Side-chain swaps in a minibinder against a ferritin-like protein

The target was a ferritin-like domain-containing protein from Candidatus Vogelbacteria bacterium.

Target sequence: MQNTNDDARKSLINLLKMAHSGELAAILAYEGHALAVFDEQEKRDIRKIQNEEVVHRNKVKQILGKLGESPSLVREMYMWLIGSVVGLVCLLTKYLPTSWFFAMYGAGKLEANNILEYSHAAQFAVKAGLPQLVPELMEMSAVEAQHEEYFHKKTASHFLGGYIPLWRH

Starting binder sequence: DDDDDDDDDKEDHKIIVRSIQRGEIDWLLIHLLPLLFSAEFIAKANGASEKVIKLIRFLIKIVFKILKLFDAEDEKDEERIKKLRQ

Predicted structure:
Amino acid sequence: MQNTNDDARKSLINLLKMAHSGELAAILAYEGHALAVFDEQEKRDIRKIQNEEVVHRNKVKQILGKLGESPSLVREMYMWLIGSVVGLVCLLTKYLPTSWFFAMYGAGKLEANNILEYSHAAQFAVKAGLPQLVPELMEMSAVEAQHEEYFHKKTASHFLGGYIPLWRH
Amino acid sequence: DDDDDDDDDKEDHKIIVRSIQRGEIDWLLIHLLPLLFSAEFIAKANGASEKVIKLIRFLIKIVFKILKLFDAEDEKDEERIKKLRQ
Repeated sequence: MQNTNDDARKSLINLLKMAHSGELAAILAYEGHALAVFDEQEKRDIRKIQNEEVVHRNKVKQILGKLGESPSLVREMYMWLIGSVVGLVCLLTKYLPTSWFFAMYGAGKLEANNILEYSHAAQFAVKAGLPQLVPELMEMSAVEAQHEEYFHKKTASHFLGGYIPLWRH
Repeated sequence: DDDDDDDDDKEDHKIIVRSIQRGEIDWLLIHLLPLLFSAEFIAKANGASEKVIKLIRFLIKIVFKILKLFDAEDEKDEERIKKLRQ
């Protein structure tokens, strides 16, 4: 019983540390992505999504703090690098014919990952005896689902969407 | 019964973690493709050697092979996750 709760709590904490660093990577990548799109409405849309990831990262940090934990420095540095590279690639390739599609496609797959991450964190929160965390974690998962839907529609509207398999929606 | 639940939770966690980590690498690799396509185009336009162009094409092939492997691993993990949710 107590050993089960301890294992579930460790799993929850691990997922939250992964989510906190993953949100940092998304924030950095969306900075370059927003600069790389030419359509002004798409820039605003991506900036709105980026701002919602900032909110999620802050909420995850607060939840970790309540659990007596802090973000993993190593994961933060690793994901800072990955997110910066992705953002830079978006910017460096903005004038290439296919770059818009791969930027939207990559973002959609990332958001699909985030949906699963928060929903599984909610499942471990229940098993850890912390069901009070579930509403906030599931709300974050639902917001990520809205982001995923946005990018899925963008990629599905492109002619390459007929040739490159889209992620499961 | 507690022992069975604990083993399933640890297995669930391992599957979930590796799926997320694989998705992070997949995400990076997807953005590498337009960069490599750009490098091939620019190299050809500037008269780069056949060795350079073959290297770029080799890297593109490697990226696609890794993406295919990740898709296969995702499918396996998805089936295991669905089983565990029951």

Nothing was measured at the bench; all structures and effects on binding were computed predictions.

In round 1, the model indicated that the binder swaps His13Asn+Ile30Leu weakened the interface. In the binder's first helix, His13 had hydrogen-bonded to target Asn14 and packed against Ser11, Leu15 and Phe124, whereas the smaller asparagine reached only Ser11. Leu30 kept target Phe102 and Tyr105 but lost Gly106. Either loss may have mattered, and the starting design remained the incumbent.

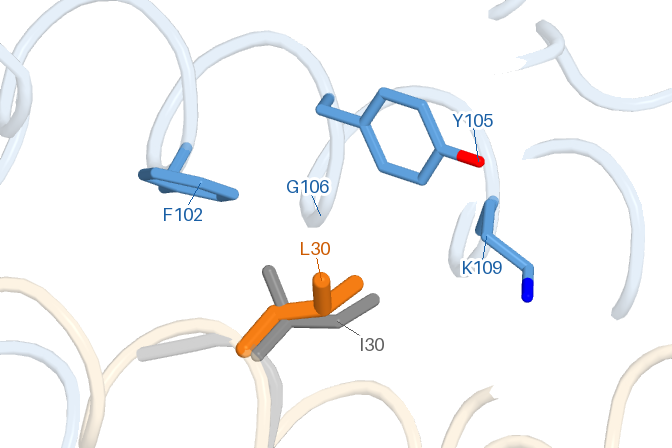
Ile30Leu beside target Phe102, Tyr105 and Gly106, with the old side chain gray, the new one orange and target residues blue. These views use one predicted model apiece and draw its polar contacts as dashes; a bond that most other predictions lack is treated as absent in the text.

In round 2, His31Ile+Ile81Lys greatly decreased the binder's predicted affinity and was discarded. Ile31 kept the histidine's contact with target Val86 but exchanged Gly106 for Val89. Position 81, in the binder's second helix, only grazed target His120 before and after. These modest changes did not explain so large a drop.

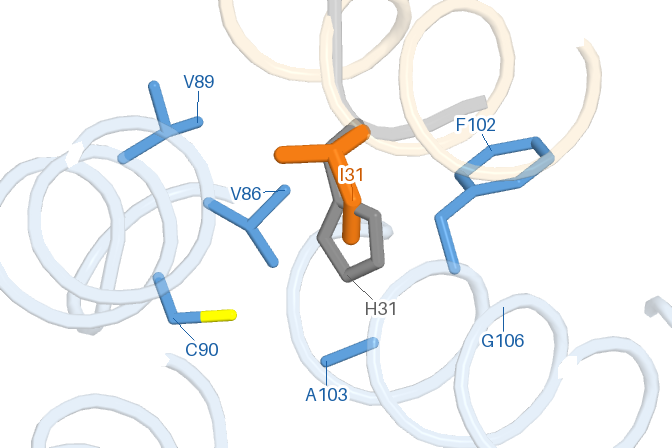
His31Ile beside target Val86, Val89 and Gly106.

Evaluating Ser19Asn in round 3 suggested essentially unchanged binding, so the incumbent stood. The serine had brushed target Asn113, and the longer amide brushed Leu116 as well, apparently too lightly to matter.

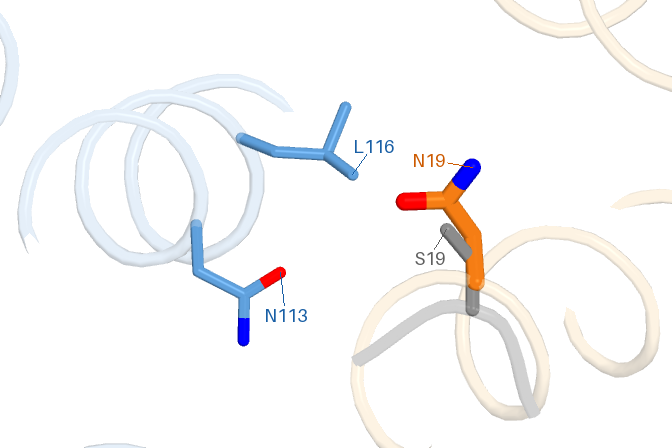
Ser19Asn beside target Asn113 and Leu116.

In round 4, the model found that Asp9Ala+His13Asn+Pro34Ile weakened the interface. Ala9 gave up a salt bridge to target Lys127, and Asn13 lost target Asn14 and Leu15 while hydrogen-bonding to Ser11. Ile34 extended the proline's packing on target Thr93 and Phe102 to Val89, Ser99 and Ala103. Its own effect could not be separated from those losses, and the set was dropped.

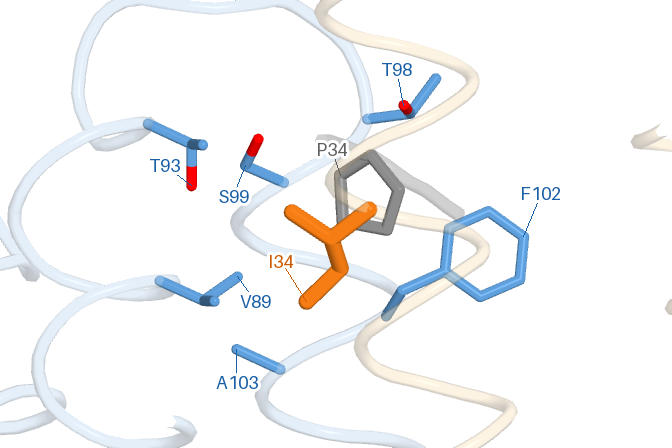
Pro34Ile beside target Val89, Thr93, Ser99 and Phe102.

The Glu24Ala+Ile81Ala change in round 5 sharply decreased predicted affinity and was rejected. Binder Glu24 had rested against target Met79, while Ile81 had scarcely reached target His120. The variant could not be placed reliably on the target, so its contacts offered no explanation. Ile81 had also been replaced in round 2, hinting at a structural role, although neither round isolated it.

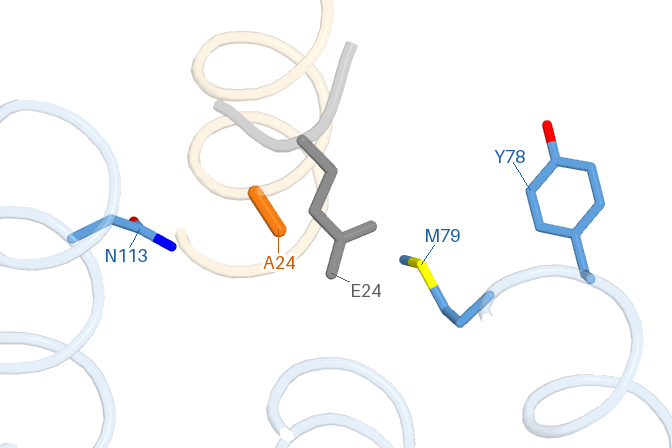
Glu24Ala beside target Tyr78, Met79 and Asn113.

Modelling Asp5Glu+Lys10His+Lys54Ser in round 6 suggested better binding, and this design became the incumbent. None of the new side chains held a steady target contact, and the salt bridge from binder Lys10 to target Asp7 disappeared. Elsewhere, His13 gained a hydrogen bond to target Ser11, Ile16 reached target Leu15, and Ile30 reached target Lys109. The benefit may therefore have come from a better-seated first helix, with no single swap demonstrably responsible.

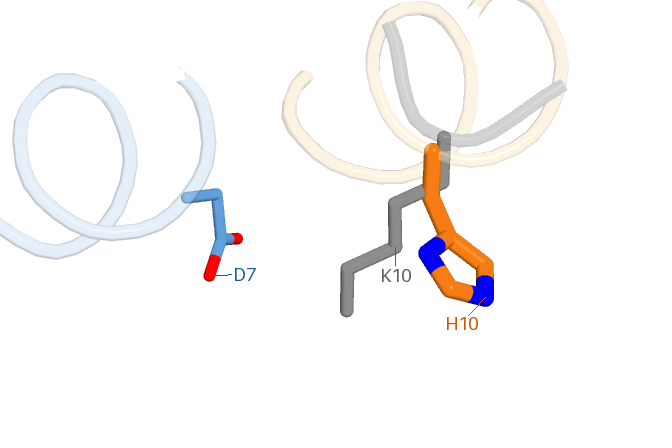
Lys10His beside target Asp7.

In round 7, the model indicated that Asp9Ile+Gly23Ala strengthened the interface, and both swaps were carried forward. Ile9 replaced the salt bridge to target Lys127 with packing across Thr4, Asp7, Ala8, Phe124 and Lys127. Ala23 settled against target Asn113, which glycine had hardly reached, although binder Ile20 lost its backbone hydrogen bond to that residue. Broader nonpolar contact and alanine's greater helix propensity were both plausible contributors.

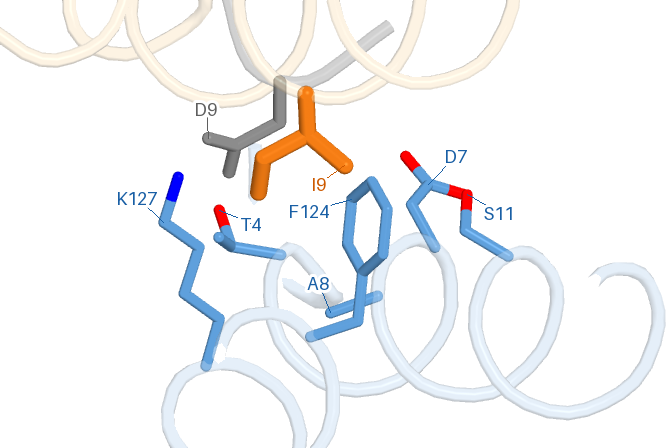
Asp9Ile beside target Thr4, Ala8, Phe124 and Lys127.

In round 8, Leu33Gly greatly decreased the binder's predicted affinity and was not kept. Leu33 had lain against target Phe102, whereas glycine made no lasting contact. Binder Phe37 also lost that ring, and Pro34 lost target Thr93. Removing a hydrophobic side chain and making the helix more flexible probably loosened the whole patch.

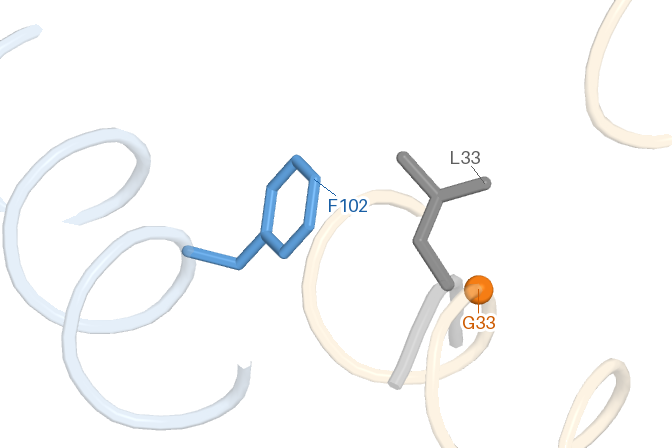
Leu33Gly beside target Phe102.

Evaluating Glu78Gln in round 9 suggested little change in predicted binding, and the incumbent stayed. The second helix lost a salt bridge to target Arg168, leaving the glutamine only glancing contacts with Arg168 and Leu116. That charge pair appeared to contribute little.

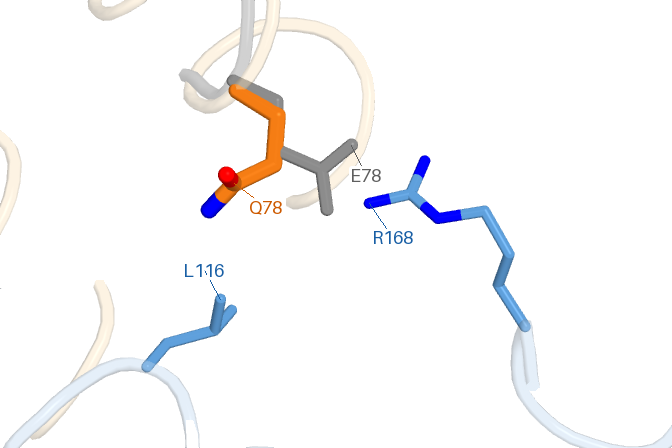
Glu78Gln beside target Leu116 and Arg168.

In round 10, the model found that Asp12Pro+Glu24Leu+Pro34Glu weakened the interface. Pro12 kept target Phe124, and Leu24 added target Ala25, Ile82 and Leu110 to the Met79 contact. Glu34 hydrogen-bonded to target Thr98 and the Ser99 backbone but left Thr93 and Phe102, and the binder shifted on the target. A new proline within the helix or a charge beside the aromatic patch could have been responsible. None of the swaps was retained.

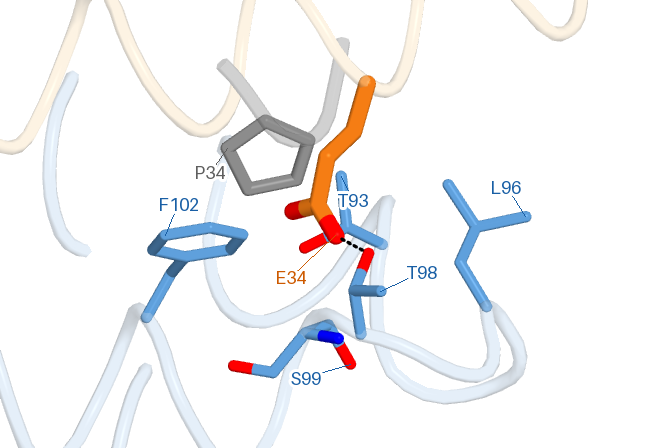
Pro34Glu beside target Thr93, Thr98, Ser99 and Phe102.

The Glu5Val+Pro34Phe change in round 11 decreased predicted affinity and was set aside. Val5 largely withdrew from target Thr4, against which Glu5 packed in the incumbent. Phe34 kept the proline's partners and added target Leu96, but binder Ile30 and Leu33 both lost target Phe102. The bulky ring may have crowded its neighbours away.

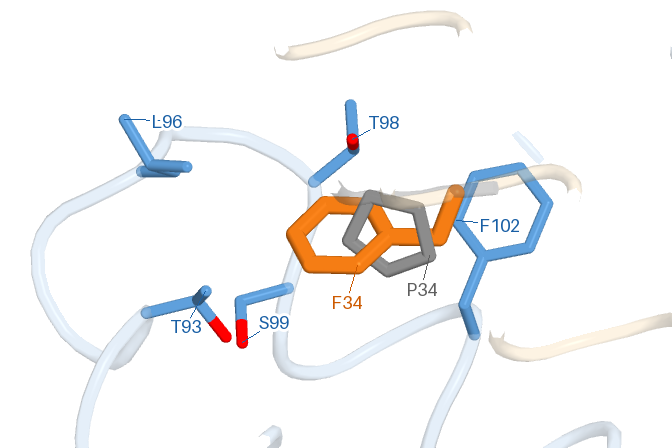
Pro34Phe beside target Thr93, Leu96 and Phe102.

Modelling Asp3Ser+Asp71Glu in round 12 suggested roughly unchanged binding, leaving the incumbent in place. Binder position 3 had no stable partner in either form. Glu71 lost the aspartate's salt bridge to target Lys109, a loss that was either minor or offset by new packing, such as that of binder His31 on target Ala103 and Gly106.

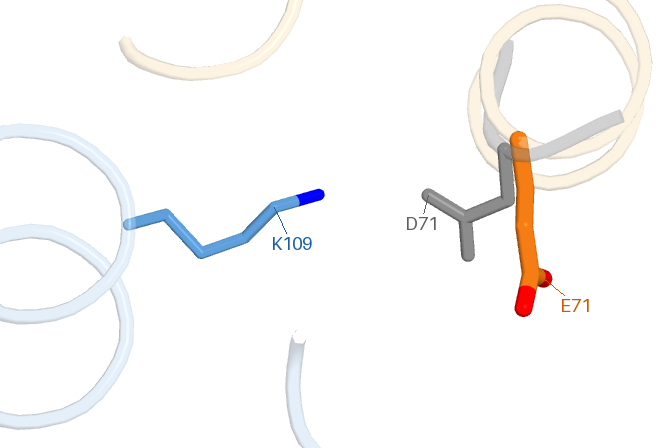
Asp71Glu beside target Lys109.

In round 13, the model indicated that Ala23Val+Phe37Lys+Glu78Asp severely weakened the interface, and the set was discarded. Val23 reached target Lys109 and Leu110 as well as Asn113, but Lys37 abandoned target Phe102 and Asp78 lost the bridge to target Arg168. Since that bridge had seemed dispensable in round 9, lost aromatic packing or crowding by the branched valine was the likelier cause.

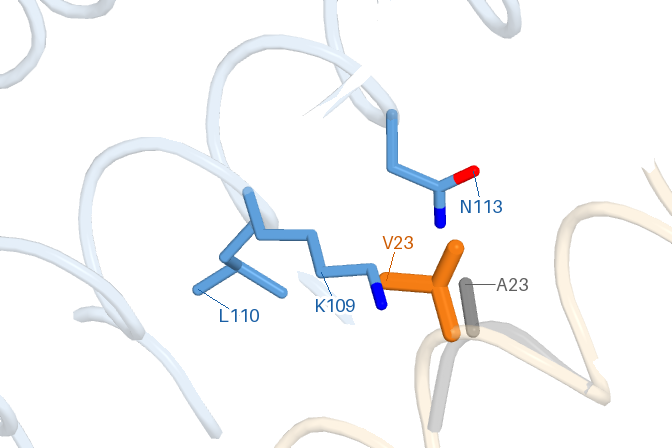
Ala23Val beside target Lys109, Leu110 and Asn113.

In round 14, Asp26Ala+Pro34Asn+Arg85Lys did not appreciably alter predicted affinity and was not adopted. Asn34 added a hydrogen bond to target Thr93, and binder Phe41 and Ile42 reached target Leu96. Meanwhile, Ala26 forfeited a salt bridge to target Lys109, and Lys85 kept the arginine's hydrogen bond to target Gln123 but not the one to His120. Gains and losses may have cancelled.

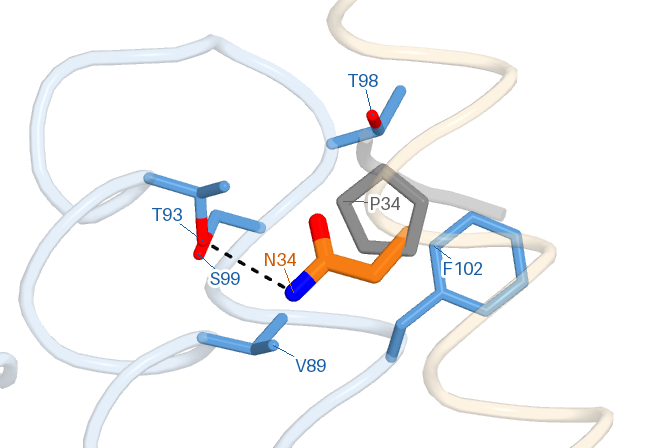
Pro34Asn beside target Val89, Thr93, Ser99 and Phe102.

Evaluating Asp3Pro in round 15 suggested about the same predicted binding, so the incumbent was retained. Neither side chain engaged the target steadily, and losing the hydrogen bond from binder Asp2 to the backbone of target Met1 had no evident cost.

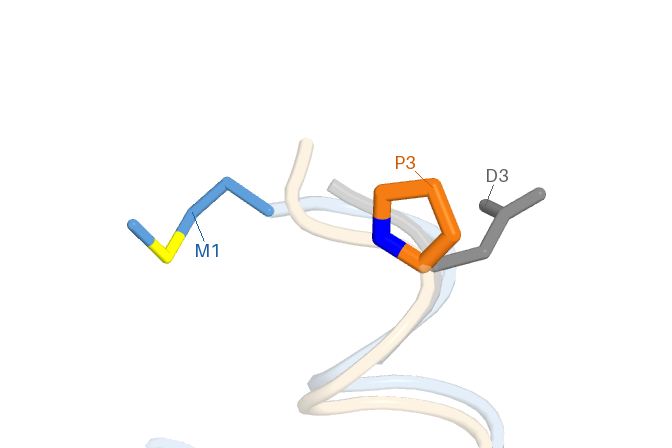
Asp3Pro beside target Met1.

In round 16, the model found that Pro34Asn alone strengthened the interface, making this design the incumbent. Asn34 preserved packing on target Thr93, Ser99 and Phe102 and hydrogen-bonded to Thr93. Binder Phe41 gained target Leu96 and Pro97, and Ile42 gained target Leu96, although Trp27 lost target Gly83 and Ile30 lost target Phe102. Isoleucine, glutamate and phenylalanine had also removed the proline, always alongside other swaps, but none had formed the Thr93 hydrogen bond. A compact, neutral amide thus seemed well suited here. By comparison, Asp26Ala+Arg85Lys had probably masked this gain in round 14.

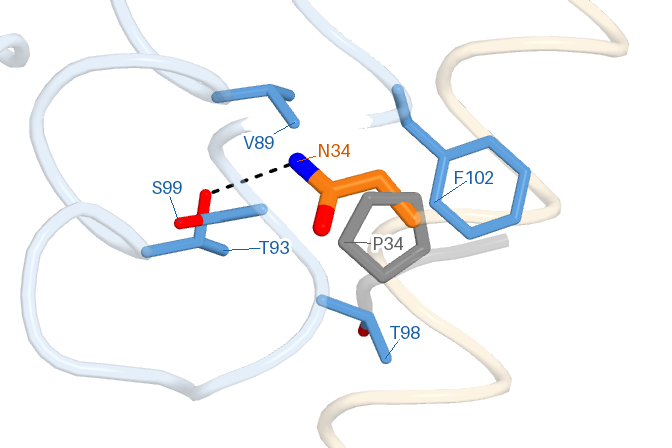
Pro34Asn beside target Thr93, Ser99 and Phe102.

The round 16 design was the best overall, carrying Asp5Glu+Asp9Ile+Lys10His+Gly23Ala+Pro34Asn+Lys54Ser. Its predicted binding was far better than that of the starting design, and its interface was modelled with confidence.

Final binder sequence: DDDDEDDDIHEDHKIIVRSIQRAEIDWLLIHLLNLLFSAEFIAKANGASEKVISLIRFLIKIVFKILKLFDAEDEKDEERIKKLRQ

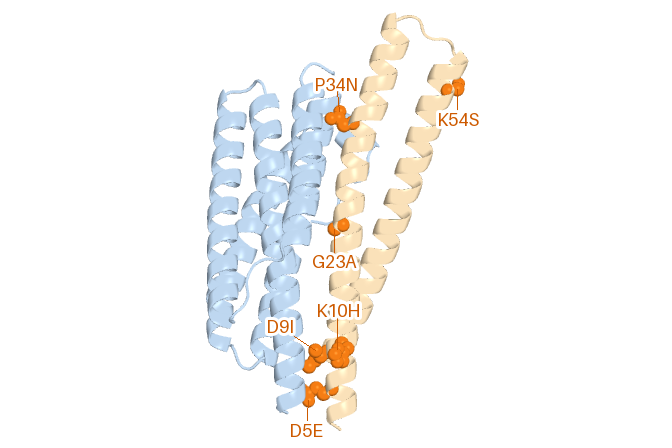
The final complex, with the target pale blue, the binder pale orange and side chains that differ from the start as orange spheres.

Overall, the predictions favored a first helix that laid hydrophobic side chains along the target. The clearest requirement was at target Phe102, covered by binder Leu33 and Phe37, of which only Leu33 was tested alone. Binder Trp27 sat among target Ala25, Ala29, Ile82, Val86, Gly106 and Leu110, while binder Ile16, Val17 and Ile20 covered target Leu15 and Met18, though these positions were never varied. Asparagine was preferred at binder position 34, bonding to target Thr93. Evidence from combined swaps also favored a branched hydrophobic residue at 9, histidine at 13, a small alanine at 23, and retention of Asp26 and Arg85, facing target Lys109 and His120 respectively.

The predictions argued against glycine at binder position 33 and, less directly, against lysine at 37, bulk or charge at 34, and replacing Ile81. Binder position 3 and the salt bridges from positions 71 and 78 appeared tolerant of change. Extra contacts did not reliably improve predicted binding, particularly when Leu33 or Phe37 lost its hold on target Phe102.